# Mutating a minibinder against a Clostridium PTS sugar transporter subunit IIA

The target was subunit IIA of a PTS sugar transporter from Clostridium, or possibly one domain of it.

Target sequence: MYKILMVSHSALCTGVLEGAKMILGDVRGVECISLTEEGVEKFSDELNKKLLEIKDDKDGILVLADLFGGSPFNRALMESINDPRIKIITGVNLPMLIEAVMNIDSNLEEVYDNILNAGIEGIKTNKITKCDIEDE

Starting minibinder: EEEVLSEEELEEGAEELAKVSEDGEVLYEMWQTRKRLMENYGMSREEFRREASEIYYAIKRRLAQ

Predicted structure:
Amino acid sequence: MYKILMVSHSALCTGVLEGAKMILGDVRGVECISLTEEGVEKFSDELNKKLLEIKDDKDGILVLADLFGGSPFNRALMESINDPRIKIITGVNLPMLIEAVMNIDSNLEEVYDNILNAGIEGIKTNKITKCDIEDE
Amino acid sequence: EEEVLSEEELEEGAEELAKVSEDGEVLYEMWQTRKRLMENYGMSREEFRREASEIYYAIKRRLAQ
């Protein structure tokens, strides 16, 4: 099974995980790493340690980050440059995490797009925006 | 060890890396959205430049292998 690392500013990732546990009951293979006031260096060290602790490279590592271009994402991106196990998705939300967890035993490369799309499709509004095709 | 790049150097460097690397494309997109990241999301200008520079150099080292 692949590993899921959620990285975020503050406790955002922990909150998403708790929400997933409420819905699914049991959640395997998810760890959270929070950027706190202790700083980016401590976050980076913790991230590196977690990645080194993962010994089996066949299953892949899915990093779910809160903010594109934020420090948690930037540090994960740096790790991914020389670690082909790592795939990253930003904008983590509850539908995205649920899809990732439900597919934990699948091949990450085969389900990566489904996980991304679950996050996107989980975002709806009570205001429907469409092309105004009634204009002739 | 490695110098923090100026905004001009990052603009040019990220654009060049985007032509030859998927990681370069990501860095370039990060750079293109930098105003939002700094103004709306609280990243300092210096911290952002430092992190972008580190990613730039990591990509360059990877491509040199």

All structures and binding outcomes below were predicted by a model, and none was measured experimentally.

## 1. Candidate M30Q

M30Q, in the binder's second helix, was predicted to be severely damaging. Met30 had rested against the target's Phe68 and Phe73, whereas the glutamine variant could not be placed reliably on the target. A polar amide was probably a poor substitute for a flexible, hydrophobic side chain beside these aromatic rings. The starting design remained the current lead.

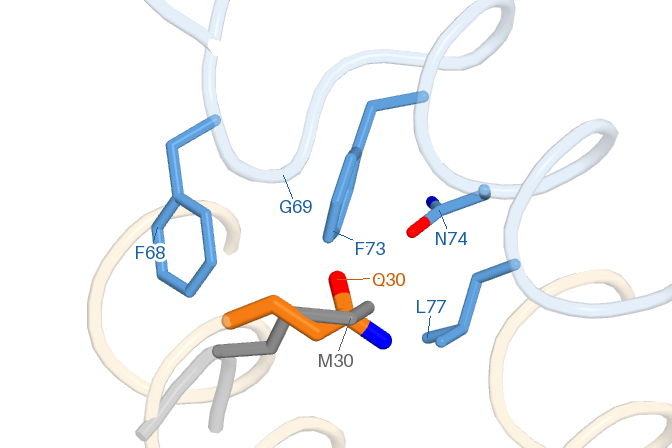
M30Q near the target's Phe68 and Phe73, with the old side chain in gray, the new one in orange and target residues in blue. Each close-up shows one of several predicted models, with close polar atoms joined by dashes; the description keeps to bonds found in a majority of the models.

## 2. Candidate L37R

L37R, further along the same helix, was predicted to be neutral. Leu37 had touched Leu67 and Gly69 in a target loop, while arginine found no lasting partner. Elsewhere, the binder's Thr33 and Ala58 gained contacts, while Val26 left the target's Phe68 and Glu51 lost its salt bridge to the target's Arg75. These shifts may have balanced out, and the mutation was not kept.

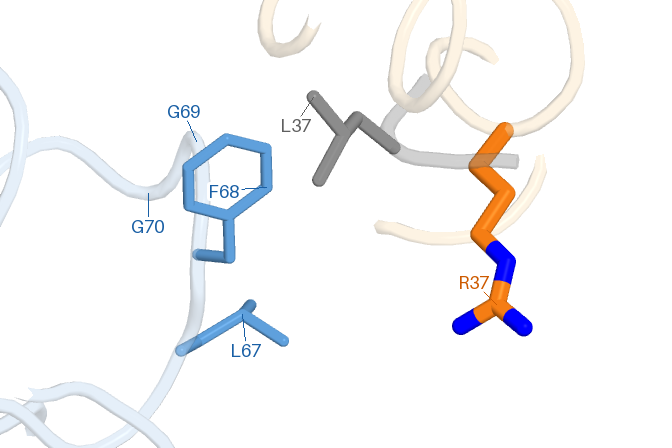
L37R beside the target's Leu67, Phe68 and Gly69.

## 3. Candidate E29Q and E54R

With E29Q and E54R, the binder was predicted to bind more weakly. Position 29, in the second helix, touched the target's Phe68 either way. In the third helix, Glu54 had formed a salt bridge with the target's Arg75. Arg54 paired with the target's Glu41 instead, but brought positive charge close to Arg75. Repulsion was a plausible cause, although neither mutation was tested alone.

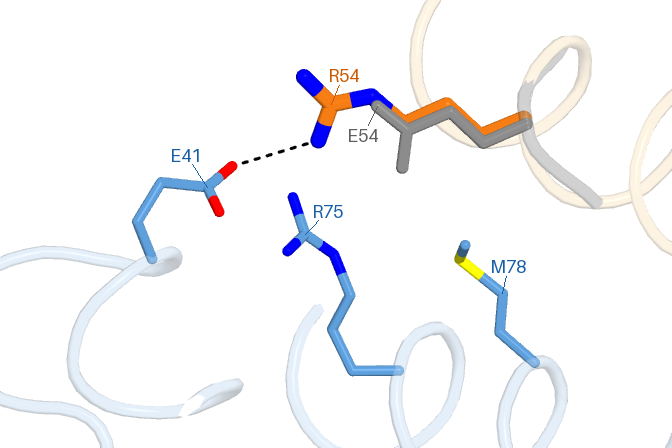
E54R with the target's Glu41, Arg75 and Met78.

## 4. Candidate D23T and R62F

Predicted affinity was far lower with D23T and R62F. Asp23 in the binder's second helix and Arg62 in its third had both leaned against the target's Ile81. The candidate gave no trustworthy arrangement of the complex, so its contacts could not show which mutation was responsible.

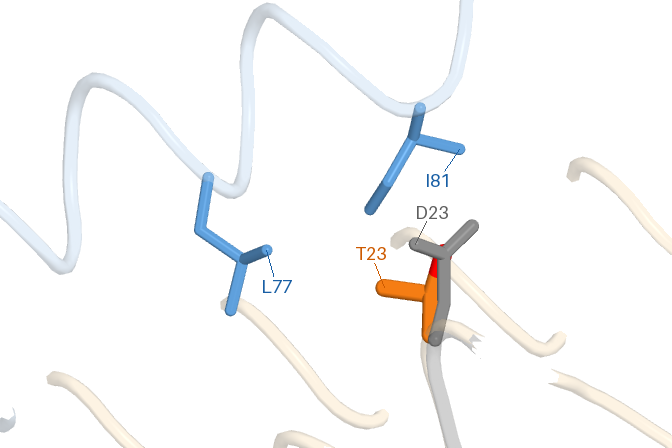
D23T near the target's Leu77 and Ile81.

## 5. Candidate E51M and E54D

The third-helix pair E51M and E54D was predicted to be strongly deleterious. Glu51 had hydrogen-bonded to the target's Ser71 and Asn74 and formed a salt bridge with Arg75, but methionine merely touched Asn74. The shorter Asp54 also lost the bridge to Arg75 and only grazed the target's Met78. The binder's Tyr41 gained a hydrogen bond to the backbone of the target's Phe68, apparently too little to replace this polar network.

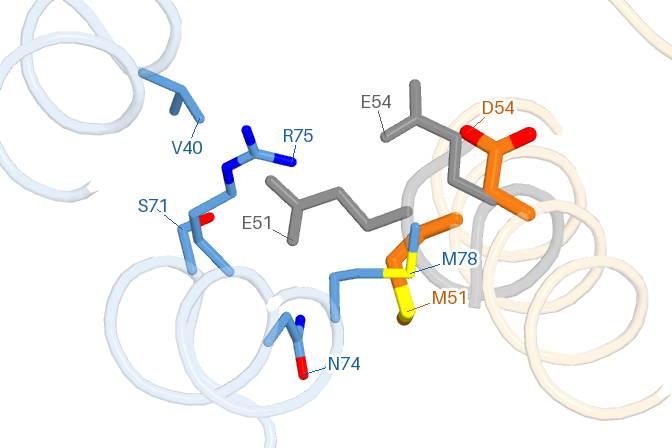
E51M and E54D facing the target's Ser71, Asn74, Arg75 and Met78.

## 6. Candidate M38I and M43Y

Together, M38I and M43Y were predicted to be beneficial. Position 38, in the second helix, had no persistent target contact before or after. Met43, in the following loop, had only brushed the target's Gly69, Gly70, Ser71 and Asn74. Tyr43 lay against Gly70 and hydrogen-bonded to the target's His9.

Glycine leaves backbone exposed for a flat ring to cover, and tyrosine adds a hydroxyl that methionine lacks. M43Y was therefore the likelier contributor, though it was not isolated. This candidate became the current lead, carrying both mutations forward.

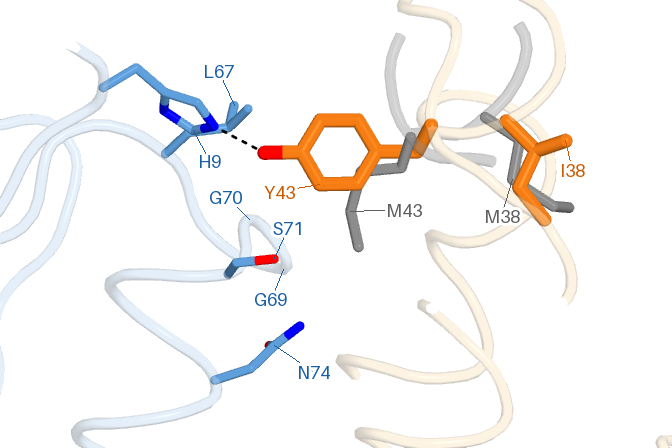
M43Y and M38I, with the target's His9, Gly70 and Ser71.

## 7. Candidate Y43M and E54R

Combining Y43M with E54R made the binder less likely to bind, by the model. Met43 still touched the target's Gly70 but lost the hydrogen bond to His9. Arg54 again paired with the target's Glu41 while sitting close to Arg75, which now formed a salt bridge with the binder's Glu47. Either the missing hydroxyl or the reversed charge could have accounted for the decline.

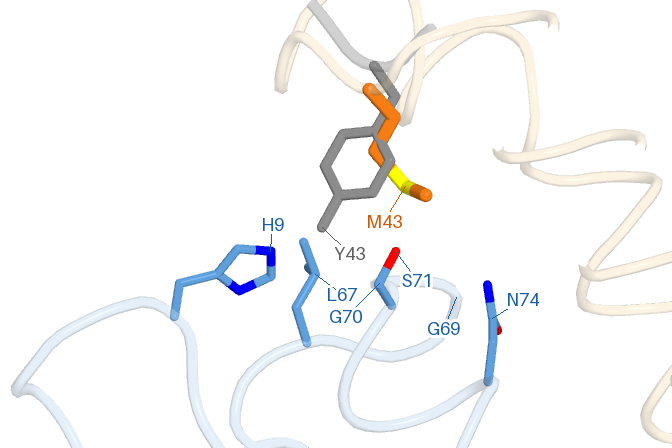
Y43M near the target's His9 and Gly70.

## 8. Candidate E51Y

E51Y alone was predicted to be highly damaging. Tyrosine lay against the target's Val40 and Arg75, but gave up the hydrogen bonds to Ser71 and Asn74 and the salt bridge to Arg75. The binder's Arg62 also lost touch with the target's Ile81. This polar site seemed to need a well-placed carboxylate more than a large ring.

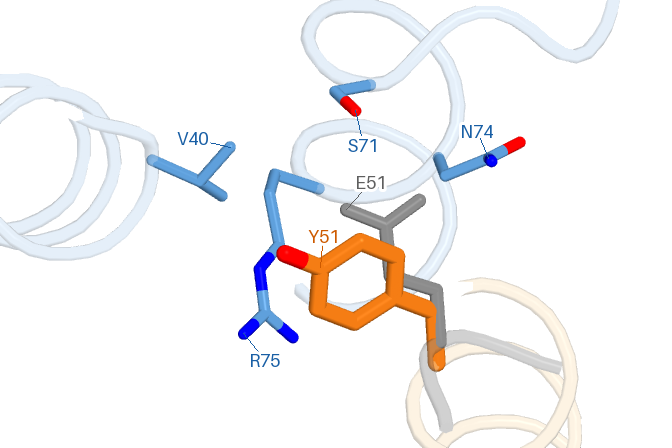
E51Y among the target's Val40, Ser71, Asn74 and Arg75.

## 9. Candidate Y43N and E51Y

The candidate carrying Y43N and E51Y was predicted to bind much more weakly. It replaced both the loop tyrosine that had reached the target's His9 and the glutamate that had engaged Ser71, Asn74 and Arg75. No dependable binding geometry emerged. Since E51Y alone had already fared so poorly, the cost of Asn43 remained unknown.

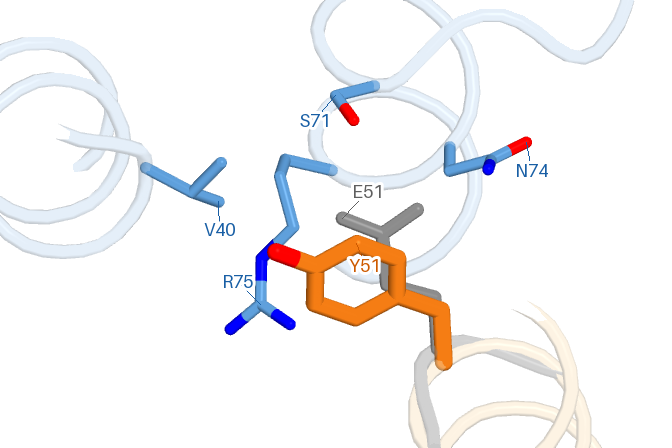
E51Y beside the target's Ser71, Asn74 and Arg75.

## 10. Candidate D23R and E51D

D23R with E51D gave a much lower predicted affinity, and the binder's position on the target became uncertain. Asp51 preserved the negative charge but was one methylene shorter, perhaps too short to bridge the target's Ser71, Asn74 and Arg75. However, putting arginine in place of Asp23, beside the target's Ile81, could also have contributed.

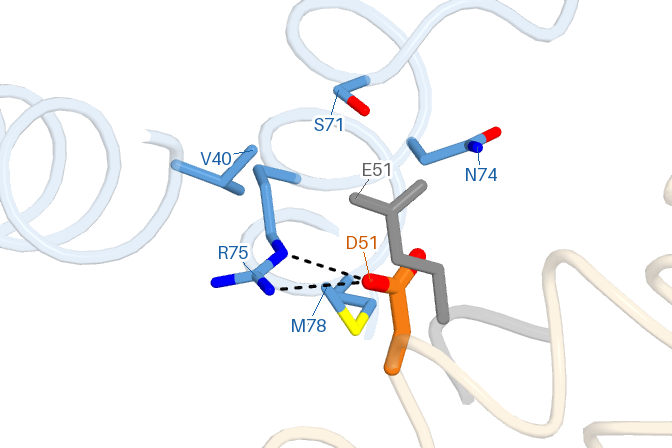
E51D near the target's Ser71, Asn74 and Arg75.

## 11. Candidate V26F and M30Q

The second-helix mutations V26F and M30Q were predicted to be very deleterious. In the current lead, Val26 touched the target's Leu77, and Met30 touched Phe68 and Asn74. The model found no convincing placement for the candidate. Phenylalanine might have crowded the interface, but its effect could not be separated from that of Gln30.

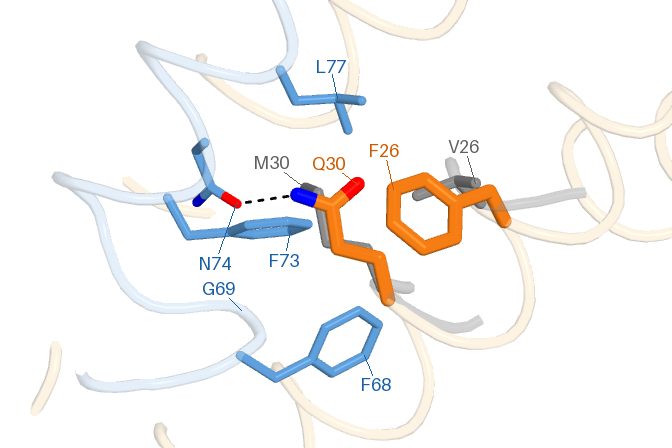
M30Q and V26F with the target's Phe68, Phe73, Asn74 and Leu77.

## 12. Candidate A58I

A58I, in the third helix, was predicted to be advantageous. Alanine had reached only the target's Ile81, while isoleucine touched both Met78 and Ile81. The larger branched side chain probably covered this hydrophobic stretch of target helix more fully. The gain came even though the binder's Arg50 now sat near the like-charged Arg75 of the target. This candidate became the current lead.

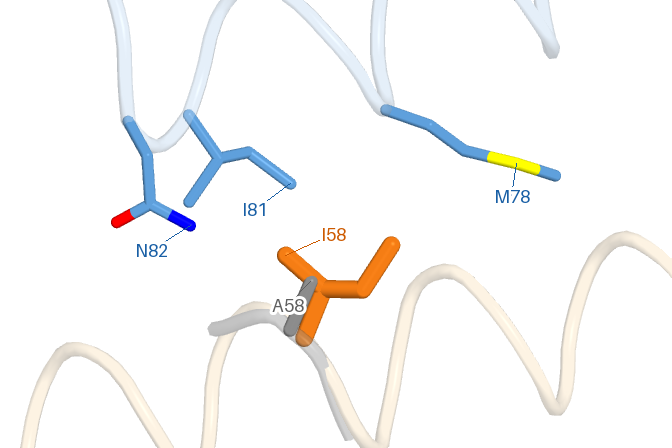
A58I against the target's Met78 and Ile81.

## 13. Candidate D23H and R62K

D23H and R62K were predicted to be tolerated, with no clear gain. Both new side chains kept their predecessors' contact with the target's Ile81. These positions thus accepted some substitution, although the threonine and phenylalanine pair had fared very differently. The current lead was unchanged.

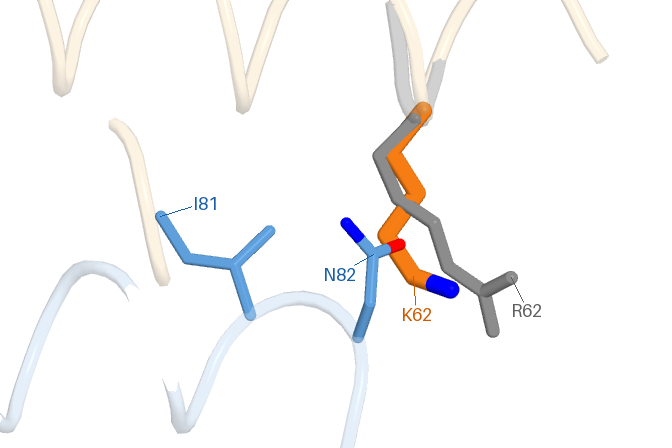
R62K beside the target's Ile81 and Asn82.

## 14. Candidate E15R and L37I

Predicted affinity stayed about level with E15R and L37I. Position 15, in the first helix, had no sustained target contact with either side chain. Ile37 kept the contact with the target's Gly69 but lost Leu67. As with L37R, the binder seemed able to do without the leucine. Neither mutation was retained.

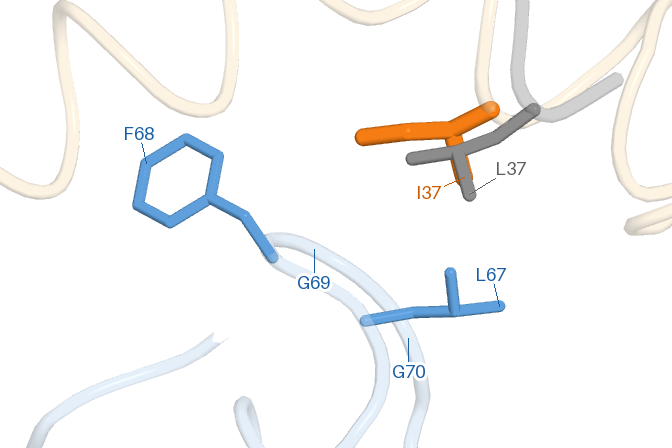
L37I near the target's Leu67 and Gly69.

## 15. Candidate M30Q

Applied to the current lead, M30Q was predicted to weaken binding. Gln30 still touched the target's Phe68 but lost the contact that methionine had made with Asn74. The penalty was milder than in the starting design, perhaps because the mutations carried forward helped hold the complex together. In both settings, methionine appeared to suit this partly aromatic surface better.

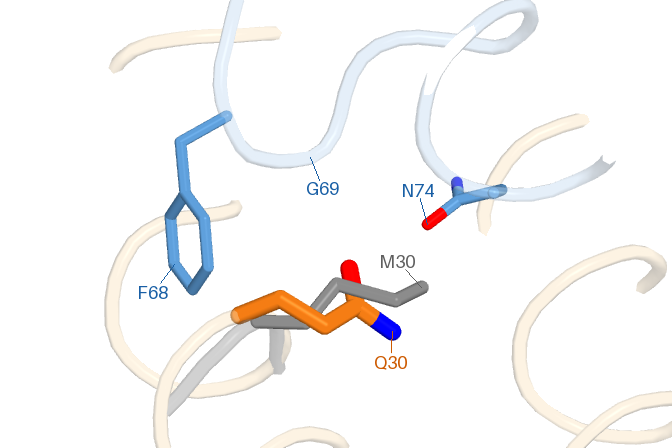
M30Q with the target's Phe68, Gly69 and Asn74.

## 16. Candidate Y57H

Y57H, in the third helix, was predicted to be neutral. Neither tyrosine nor histidine engaged the target consistently, unlike the neighboring Ile58. The mutation was not kept.

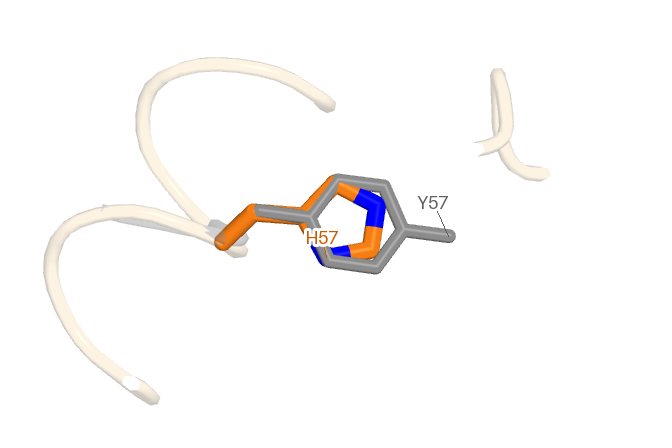
Y57H, with no target residue close enough to be drawn.

## 17. Candidate K19E

K19E left the binder about as likely to bind, by the model. This first-helix position made no stable target contact with either charge. As in candidates 13, 14 and 16, the binder's Arg50 was no longer close to the target's Arg75, yet no benefit was predicted. The current lead stood.

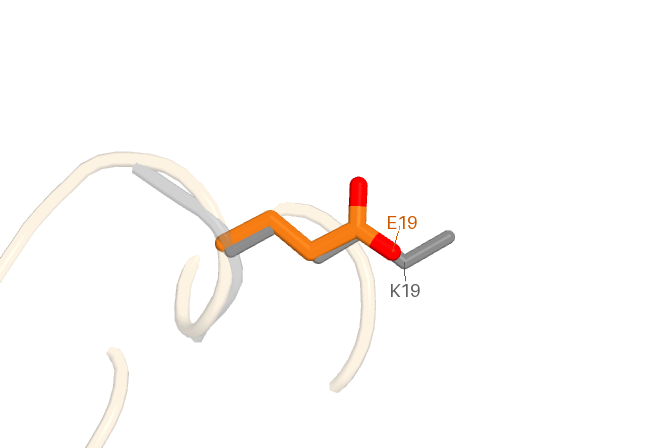
K19E, with no target residue near enough to appear.

## What this target asked of a binder

The best design carried M38I, M43Y and A58I, and was predicted to bind far more tightly than the starting design, with a confidently modelled interface.

Final sequence: EEEVLSEEELEEGAEELAKVSEDGEVLYEMWQTRKRLIENYGYSREEFRREASEIYYIIKRRLAQ

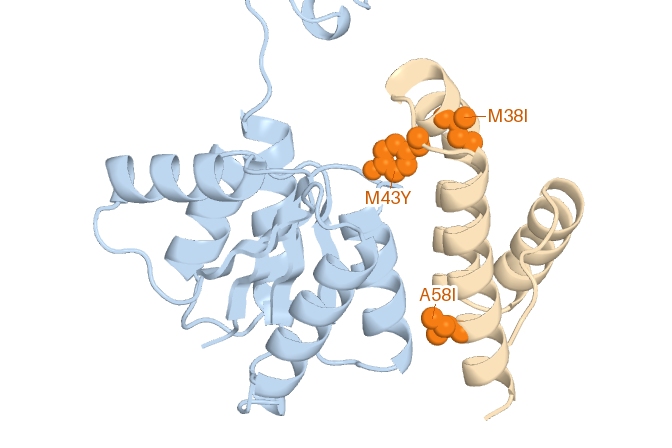
The final complex, with the target in pale blue, the binder in pale orange and the side chains that differ from the start as orange spheres.

The predictions favored a polar network flanked by hydrophobic contacts. The binder's Glu51 engaged the target's Ser71, Asn74 and Arg75, and every candidate replacing it fared far worse. Glu54 also paired with Arg75, and the results favored keeping it, although it was never mutated alone.

On the hydrophobic side, the model preferred methionine at binder position 30, against the target's Phe68, and isoleucine at 58, against Met78 and Ile81. The binder's Val26, Ile55 and Ile59 added nonpolar contacts along that target helix. Tyrosine at binder position 43, covering the target's Gly70 and hydrogen-bonding to His9 and the backbone of Ser71, also appeared favorable, though it arrived with Ile38.

Binder positions 15, 19, 37 and 57 tolerated the substitutions tried, while 23 and 62 gave mixed results. The predictions argued against glutamine at 30, against removing the carboxylate at 51 and, less certainly, against shortening either glutamate or placing a positive charge at 54.